# Reading a Minibinder Interface, Replacement by Replacement

How does a small protein hold on to a surface where exposed backbone, greasy side chains and charged groups lie side by side? Polar groups that give up water need new partners, while nonpolar ones need a cover of the right shape. That is the problem posed by our target, a DUF5675 family protein from Neptunomonas. The structures and binding effects we will discuss may be plausible, but all are computed and none is measured.

Here is the target: MADQNGCTIRVVRKWQTPSSTISEYTVDDADISGYMLEEKGPSTTLPNLDRRIPAGSYSLMWHSSARFKKILPKLFNDEVPASRQILIHRGNSASDTEGCLLPGTSKGPNHVNKSGVKVQELIKHLQACDINSSQVIITEEFS

And here is the starting minibinder, 74 residues long: VKKARYREIYISVDLSPEEVREMLAEMYGVSVSNVKASLRKDSKGKTVRVYILTLPDGFEIKFIEPDENSSYLE

The two are predicted to dock like this:
Amino acid sequence: MADQNGCTIRVVRKWQTPSSTISEYTVDDADISGYMLEEKGPSTTLPNLDRRIPAGSYSLMWHSSARFKKILPKLFNDEVPASRQILIHRGNSASDTEGCLLPGTSKGPNHVNKSGVKVQELIKHLQACDINSSQVIITEEFS
Amino acid sequence: VKKARYREIYISVDLSPEEVREMLAEMYGVSVSNVKASLRKDSKGKTVRVYILTLPDGFEIKFIEPDENSSYLE
């Protein structure tokens, strides 16, 4: 069986407002970067509170989404179970997130731009990785 | 000469098997006829659905719904 490596997406939270959180992200060993939009803080593991997930390390799996009609990456770990449905999906404003991560090419107040392009870029990259061994690492560098 | 091989990938689903087959086919650029859905038993004997996608070179990708409880039994 041929070995494939997992991929690592690093998400660094840098800006927050009463409405949202914006991060920079990079992908290890790839020329892929951008911004992520998330819900406002404080962070919570609990569903349906319109809050971002905690910083930490997350495993990935694929998820078939009825809402988006697309196979999307889903984050999970011991504290945030897969049933929380935390996806990387398209969306340009904070109201679109519901706790998920919304990548974009550029940022503005409480929004990101061209989210669908960045989602497809990440999906294509993850298809080449061992997604079962891939991770999203979320850290915080708020000033 | 390499024989066809496979890879197992976790997928969670909230759609019908036909819809999942269509999405996987689009994602990998194959016709839906190259994506089969079938039922299997997991390590606890629970019935789970598996999607088997065959690439043009014969390489298979098996998308398996995770067994939430099996990780505690390993």

The binder's first strand pairs with a target strand at Trp62 and Ser64, and its first helix lies against the target's Ile71. Each mutant is made from the best binder so far, which we call the baseline, and is compared with it.

## 1. Glutamine in place of Tyr10

With glutamine in place of Tyr10, the binder is predicted to bind less tightly. The tyrosine pairs its backbone with the target's Trp62, and both rests against and hydrogen-bonds to target Asn132. Glutamine offers the same backbone, yet the mutant has no reliable bound arrangement. We can infer that the ring helps seat this strand.

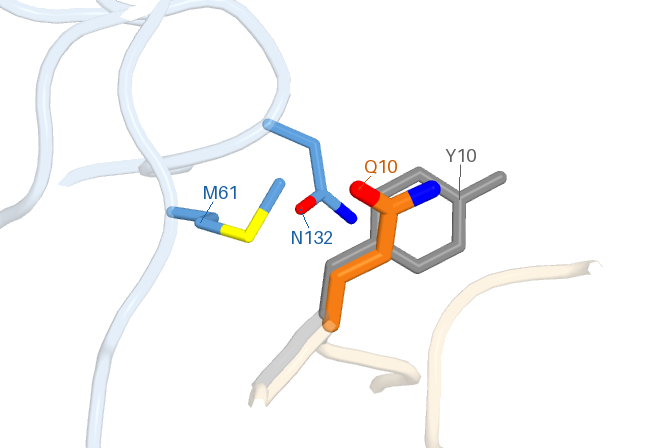
Glutamine (orange) in place of binder Tyr10 (gray), with target Met61 and Asn132 in blue. The close-ups each come from a single predicted structure, whose polar contacts are dashed; the text counts only contacts that most of the models share.

## 2. Tyrosine in place of Glu8, lysine in place of Leu24

Our calculations indicate that tyrosine in place of Glu8, together with lysine in place of Leu24, disfavors complex formation. In the baseline, the backbone of Glu8 bonds to target Asn132, and Leu24 leans on target Ile71. The mutant cannot be placed with confidence. A charge against isoleucine is a reasonable suspect, but we cannot separate the two replacements.

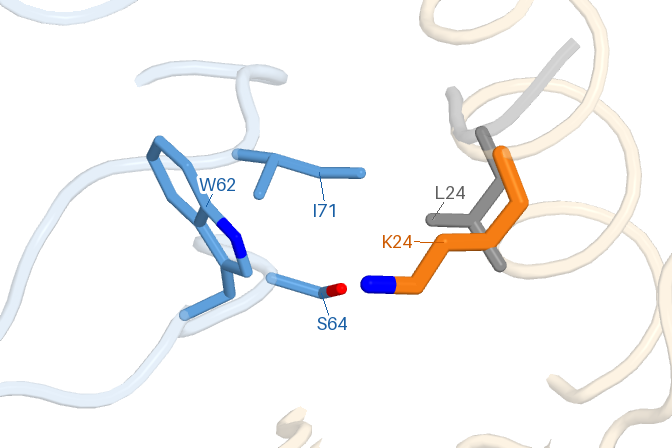
Lysine in place of binder Leu24, near target Trp62, Ser64 and Ile71.

## 3. Isoleucine in place of Met27

With isoleucine in place of Met27, the binder is expected to rank below the baseline. From the helix, Met27 touches the target's Trp62, Ile71 and Gln127, and its backbone bonds to that glutamine. Isoleucine is also hydrophobic, but yields no dependable complex. Perhaps a side chain branched beside the backbone cannot reproduce methionine's flexible reach.

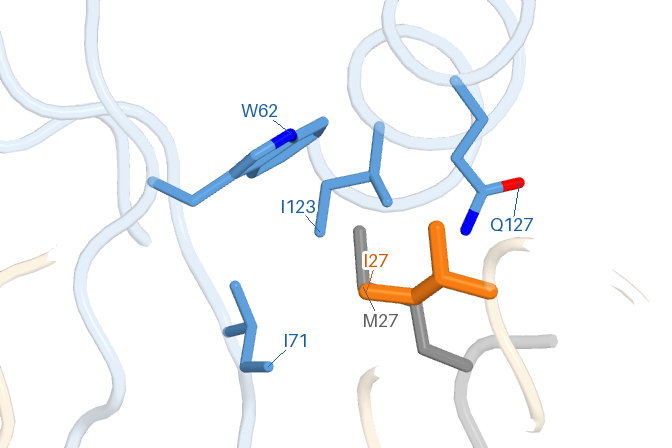
Isoleucine in place of binder Met27, among target Trp62, Ile71, Ile123 and Gln127.

## 4. Aspartate in place of Met27

Computationally, the binder carrying aspartate in place of Met27 binds unfavorably compared with the baseline. Again the docking is uncertain. Aspartate is short and charged, so it would probably lose methionine's packing against target Trp62 and Ile71 while paying to shed its water.

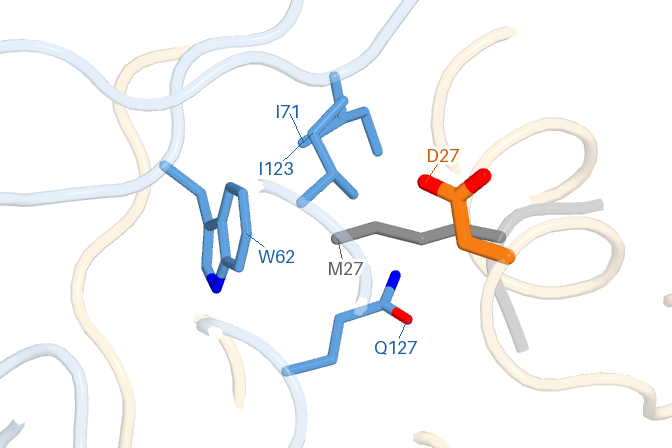
Aspartate in place of binder Met27, among target Trp62, Ile71, Ile123 and Gln127.

## 5. Tyrosine in place of Ile11

The predicted verdict on tyrosine in place of Ile11 is reduced binding. Ile11 sits within the pairing strand, against the target's Trp62. A large ring might crowd that junction, although the mutant gives us no trustworthy geometry to check.

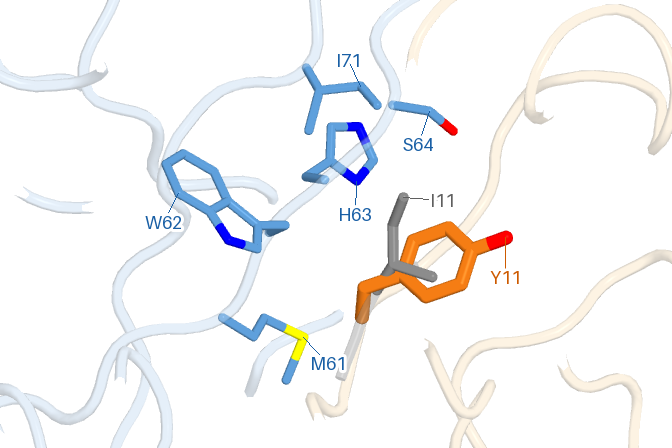
Tyrosine in place of binder Ile11, beside target Met61 through Ser64 and Ile71.

## 6. Serine in place of Met23

With serine in place of Met23, the modelled binder appears to bind just as tightly. On the helix, methionine spans the target's Lys69, Lys70 and Ile71, whereas serine reaches only Ile71. Meanwhile the binder's loop gains packing against target Ser65 and Ala66. Either the lysine contacts matter little or the loop compensates. A tie leaves the baseline as it is.

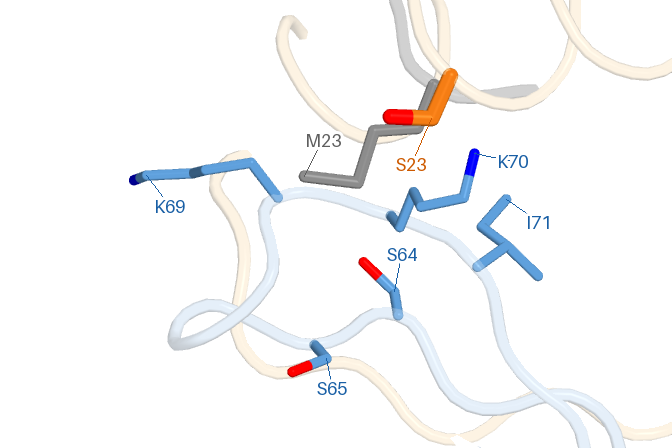
Serine in place of binder Met23, facing target Lys69, Lys70 and Ile71.

## 7. Histidine in place of Arg7

Our calculations indicate that histidine in place of Arg7 is neutral toward complex formation. Early in the first strand, arginine hydrogen-bonds to target Gln4. Histidine instead touches and bonds to target Asp130, and binder Phe63 meets target Trp62. This looks like an even trade, and arginine stays.

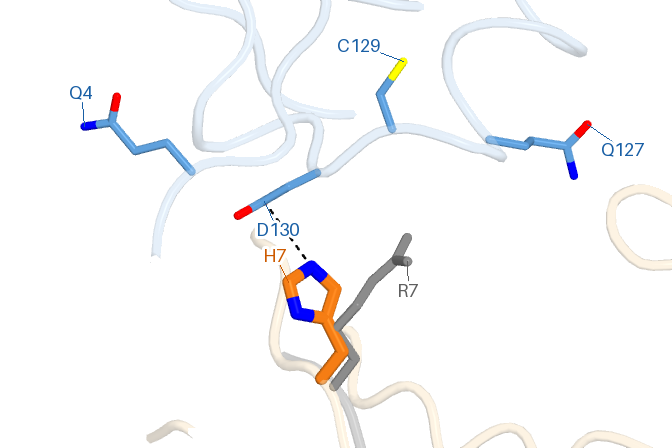
Histidine in place of binder Arg7, near target Gln4 and Asp130.

## 8. Tyrosine in place of Leu15

With tyrosine in place of Leu15, the binder is predicted to rank below the baseline. Leu15, in the loop after the first strand, lies against target Ser64 and Ala66. No convincing complex emerges with tyrosine, which suggests that a broad, rigid ring fits poorly here.

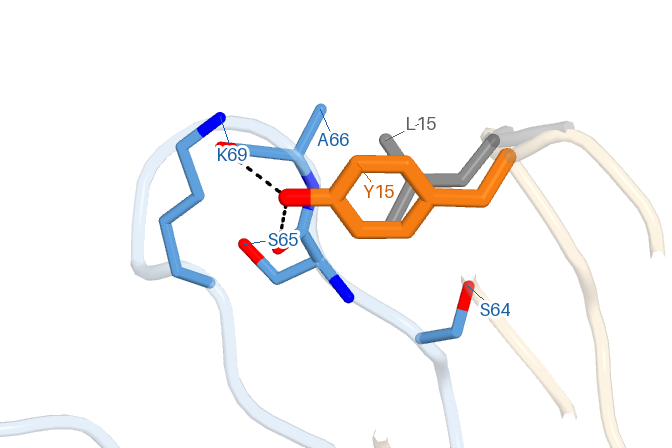
Tyrosine in place of binder Leu15, near target Ser64, Ser65, Ala66 and Lys69.

## 9. Arginine in place of Ile9, aspartate in place of Met23

Computationally, the binder carrying arginine in place of Ile9 and aspartate in place of Met23 binds far more favorably than the baseline. On the strand, Ile9 only grazes the target's Trp62, Ile131 and Asn132. Arginine hydrogen-bonds to target Gln4, a partner that binder Arg7 stops bonding to, and lies against target Asp130 in a salt bridge.

On the helix, Asp23 keeps only the packing against target Ile71, though its negative charge may suit the neighboring lysines. Elsewhere, binder Val13 and Phe63 settle against target Ser64 and Trp62 respectively, while binder Asp14 loses a backbone bond to Ser64. The salt bridge is an attractive explanation, but the result belongs to the pair, and both replacements go forward.

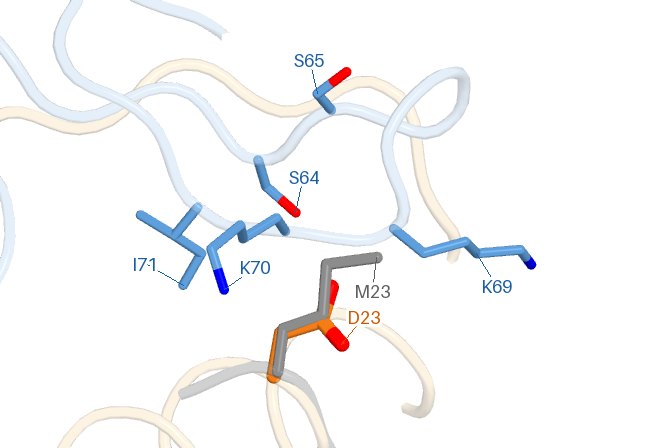
Aspartate in place of binder Met23, facing target Lys69, Lys70 and Ile71.

## 10. Histidine in place of Ser12

Predicted affinity with histidine in place of Ser12 is severely compromised. Serine pairs its backbone with the target's Trp62 and Ser64 and hydrogen-bonds to its His63 and Lys74. Histidine keeps the pairing and the lysine bond, and even adds packing against target Met61, but loses the bonds to His63. A small hydroxyl seems to fit this polar niche in a way that extra bulk cannot make up for.

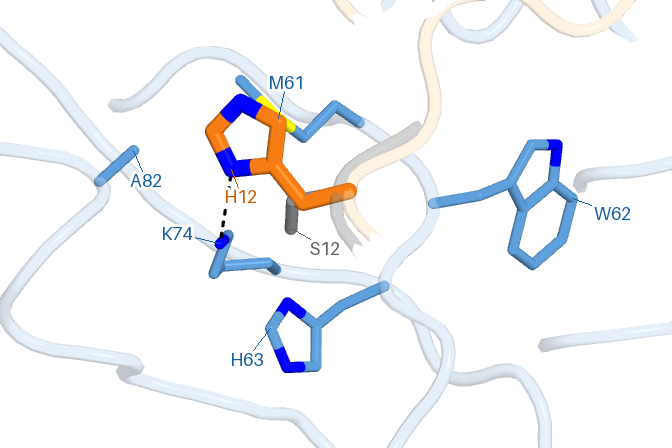
Histidine in place of binder Ser12, near target Met61, His63 and Lys74.

## 11. Threonine in place of Ser12, lysine in place of Phe63

The computed verdict on threonine in place of Ser12 with lysine in place of Phe63 is greatly reduced binding. No credible docking remains. Threonine keeps a hydroxyl, but its methyl group may crowd the paired strands. Lysine removes the ring with which the binder's fourth strand touches target Trp62. Either change, or both, could be responsible.

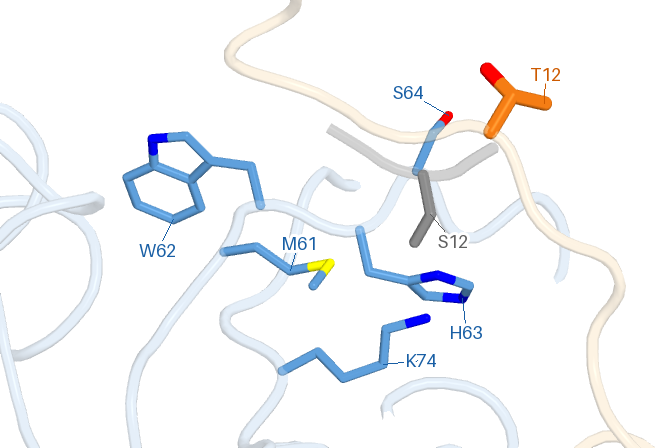
Threonine in place of binder Ser12, near target Trp62, His63, Ser64 and Lys74.

## 12. Alanine in place of Val13

With alanine in place of Val13, the binder is predicted to bind more tightly. At the end of the first strand, valine presses on target Ser64, while alanine hardly brushes that residue or His63. Binder Leu15 gains contact with target Ser65. The smaller side chain may let the loop settle, though the contacts alone do not explain the gain. Ala13 joins the baseline.

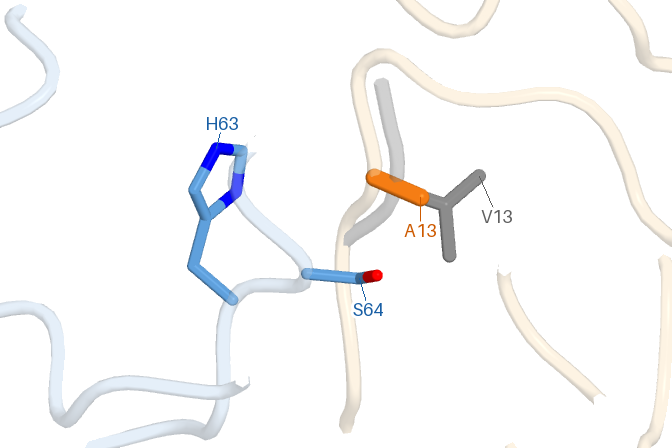
Alanine in place of binder Val13, beside target His63 and Ser64.

## 13. Glutamine in place of Asp23

Our calculations indicate that glutamine in place of Asp23 neither favors nor disfavors the complex. In the current baseline, aspartate hydrogen-bonds to the target's Ser64, forms a salt bridge with its Lys69 and touches its Ile71. Glutamine trades the bridge for packing against target Lys70. Nearby, binder Asp14 gains a bond to target Gln85, while binder Leu15 and Val20 lose some packing. The bridge seems replaceable, but Asp23 stays.

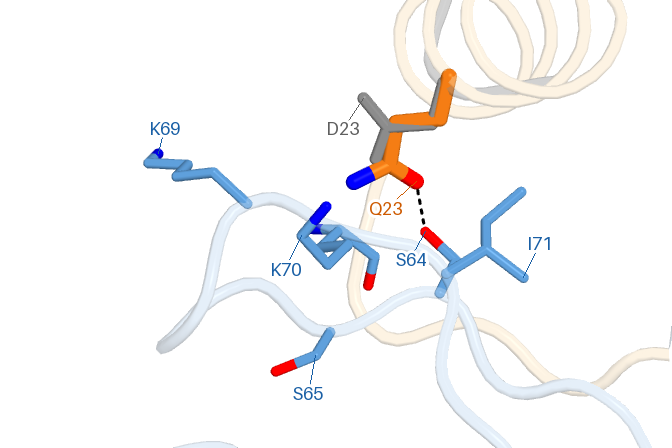
Glutamine in place of binder Asp23, near target Ser64, Lys69, Lys70 and Ile71.

## 14. Histidine in place of Arg9

With histidine in place of Arg9, the binder is expected to rank below the baseline. Histidine rests on target Ile131, giving up the hydrogen bond to Gln4 and the salt bridge to Asp130. Because position 9 now changes alone, we have better grounds to infer that arginine's length and charge matter.

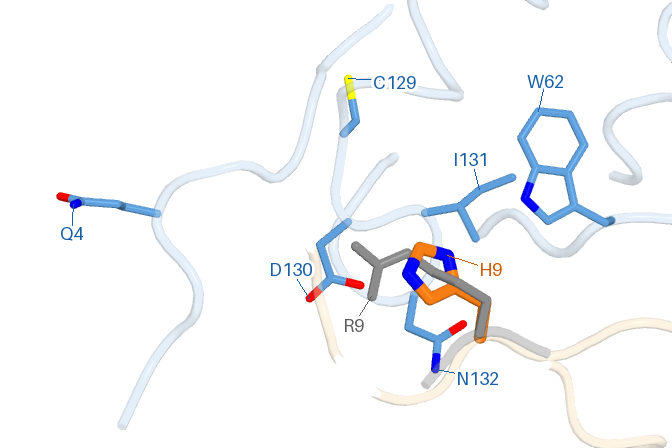
Histidine in place of binder Arg9, near target Gln4, Asp130 and Ile131.

## 15. Proline in place of Arg5

Computationally, the binder carrying proline in place of Arg5 binds less favorably than the baseline. This loop arginine has no lasting contact with the target. Proline touches target Met1, but binder Arg9 loses its packing against target Asp130. Proline restricts the backbone, so it may shift the strand that follows.

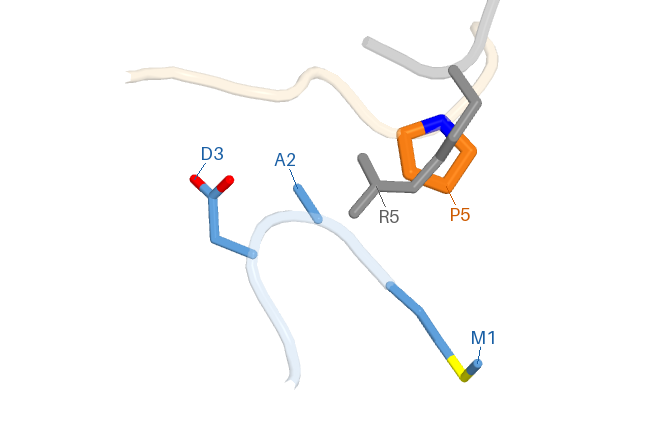
Proline in place of binder Arg5, near target Met1, Ala2 and Asp3.

## 16. Arginine in place of Leu15

The predicted verdict on arginine in place of Leu15 is improved binding. Arginine keeps leucine's contacts with target Ser64, Ser65 and Ala66 and extends to Lys69. Binder Asp14 and Asp23 gain packing against target His63 and Lys70 respectively, although binder Tyr28 parts from target Gln127. Since arginine and lysine are both positive, the benefit plausibly comes from a flexible chain lying along the surface. Arg15 is carried forward.

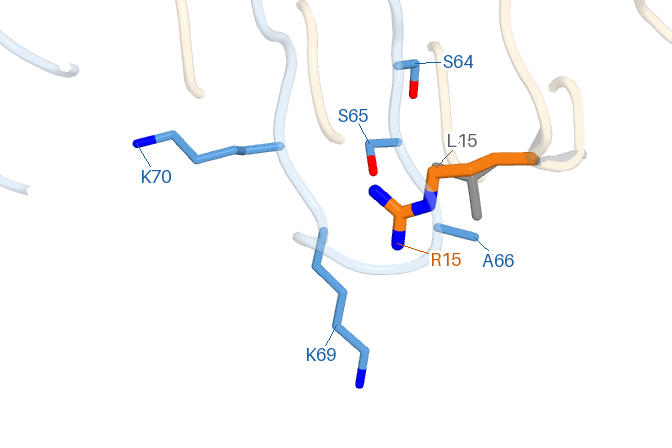
Arginine in place of binder Leu15, along target Ser64, Ser65, Ala66 and Lys69.

## 17. Valine in place of Arg15, glutamine in place of Asp23

Predicted affinity with valine in place of Arg15 and glutamine in place of Asp23 is essentially unaltered. Valine touches only target Ser64 and Ala66. Glutamine keeps aspartate's contacts, bonds to the backbone of target Ser65 and reaches target Lys69. The helix thus picks up the very residues that the loop releases, which may explain the tie. The baseline stands.

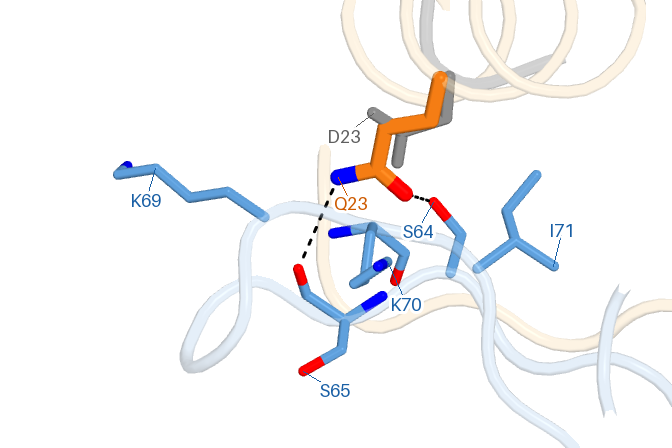
Glutamine in place of binder Asp23, near target Ser64, Ser65 and Lys69 through Ile71.

## 18. Valine in place of Met27

With valine in place of Met27, the modelled binder appears to bind less tightly. Valine still touches the target's Trp62, Ile71 and Gln127, but the backbone bond to Gln127 disappears. Although binder Arg9 and Tyr28 gain contacts, binder Glu8 and Tyr10 lose backbone bonds to target Asn132 and Trp62 respectively. A shorter side chain on the helix may therefore disturb the strand as well.

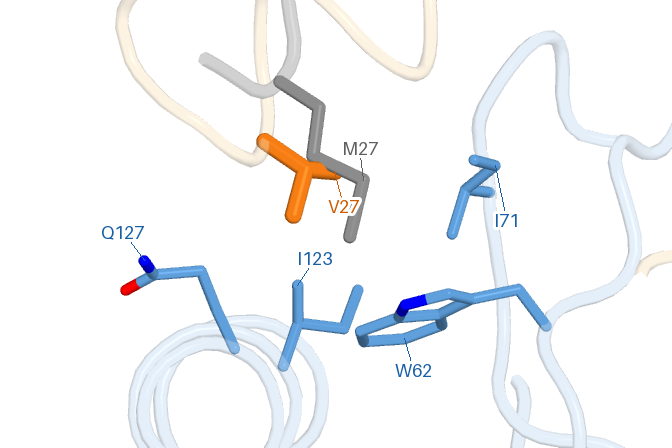
Valine in place of binder Met27, among target Trp62, Ile71, Ile123 and Gln127.

## What this target wants

The best design overall is mutant 16, with arginine in place of Ile9, alanine in place of Val13, arginine in place of Leu15 and aspartate in place of Met23. It is predicted to bind far better than the start, and its interface is modelled with confidence.

Here is its sequence: VKKARYRERYISADRSPEEVREDLAEMYGVSVSNVKASLRKDSKGKTVRVYILTLPDGFEIKFIEPDENSSYLE

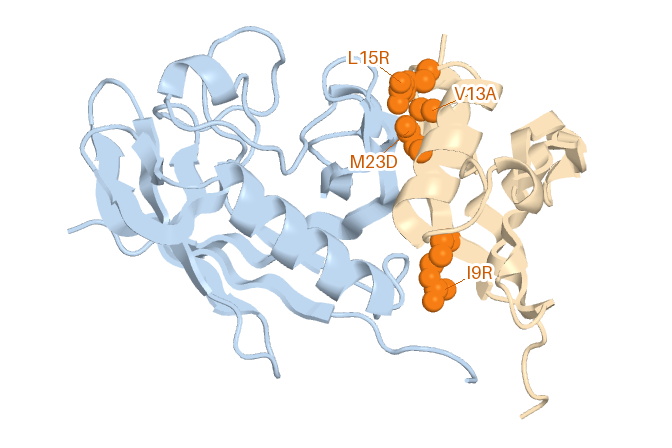
The whole final complex, with the target in pale blue, the binder in pale orange and the side chains that differ from the start as orange spheres.

The predictions favor a binder strand paired with the target's Trp62 and Ser64, carrying an aromatic tyrosine at position 10, a compact hydrophobic isoleucine at 11, a small hydrogen-bonding serine at 12 and little bulk at 13. They favor a long, positive arginine at 9, reaching target Gln4 and Asp130, and a flexible methionine at 27, against target Trp62, Ile71 and Gln127. Arginine suits loop position 15, as does valine when glutamine occupies 23. Position 23 itself accepts varied side chains, and position 7 tolerates histidine.

The predictions argue against short or branched residues at binder position 27, tyrosine at 11 or 15, glutamine at 10, histidine at 9 or 12, and proline at 5. Keeping binder Leu24 and Phe63 hydrophobic also looks prudent, although the evidence against lysine there comes only from paired replacements.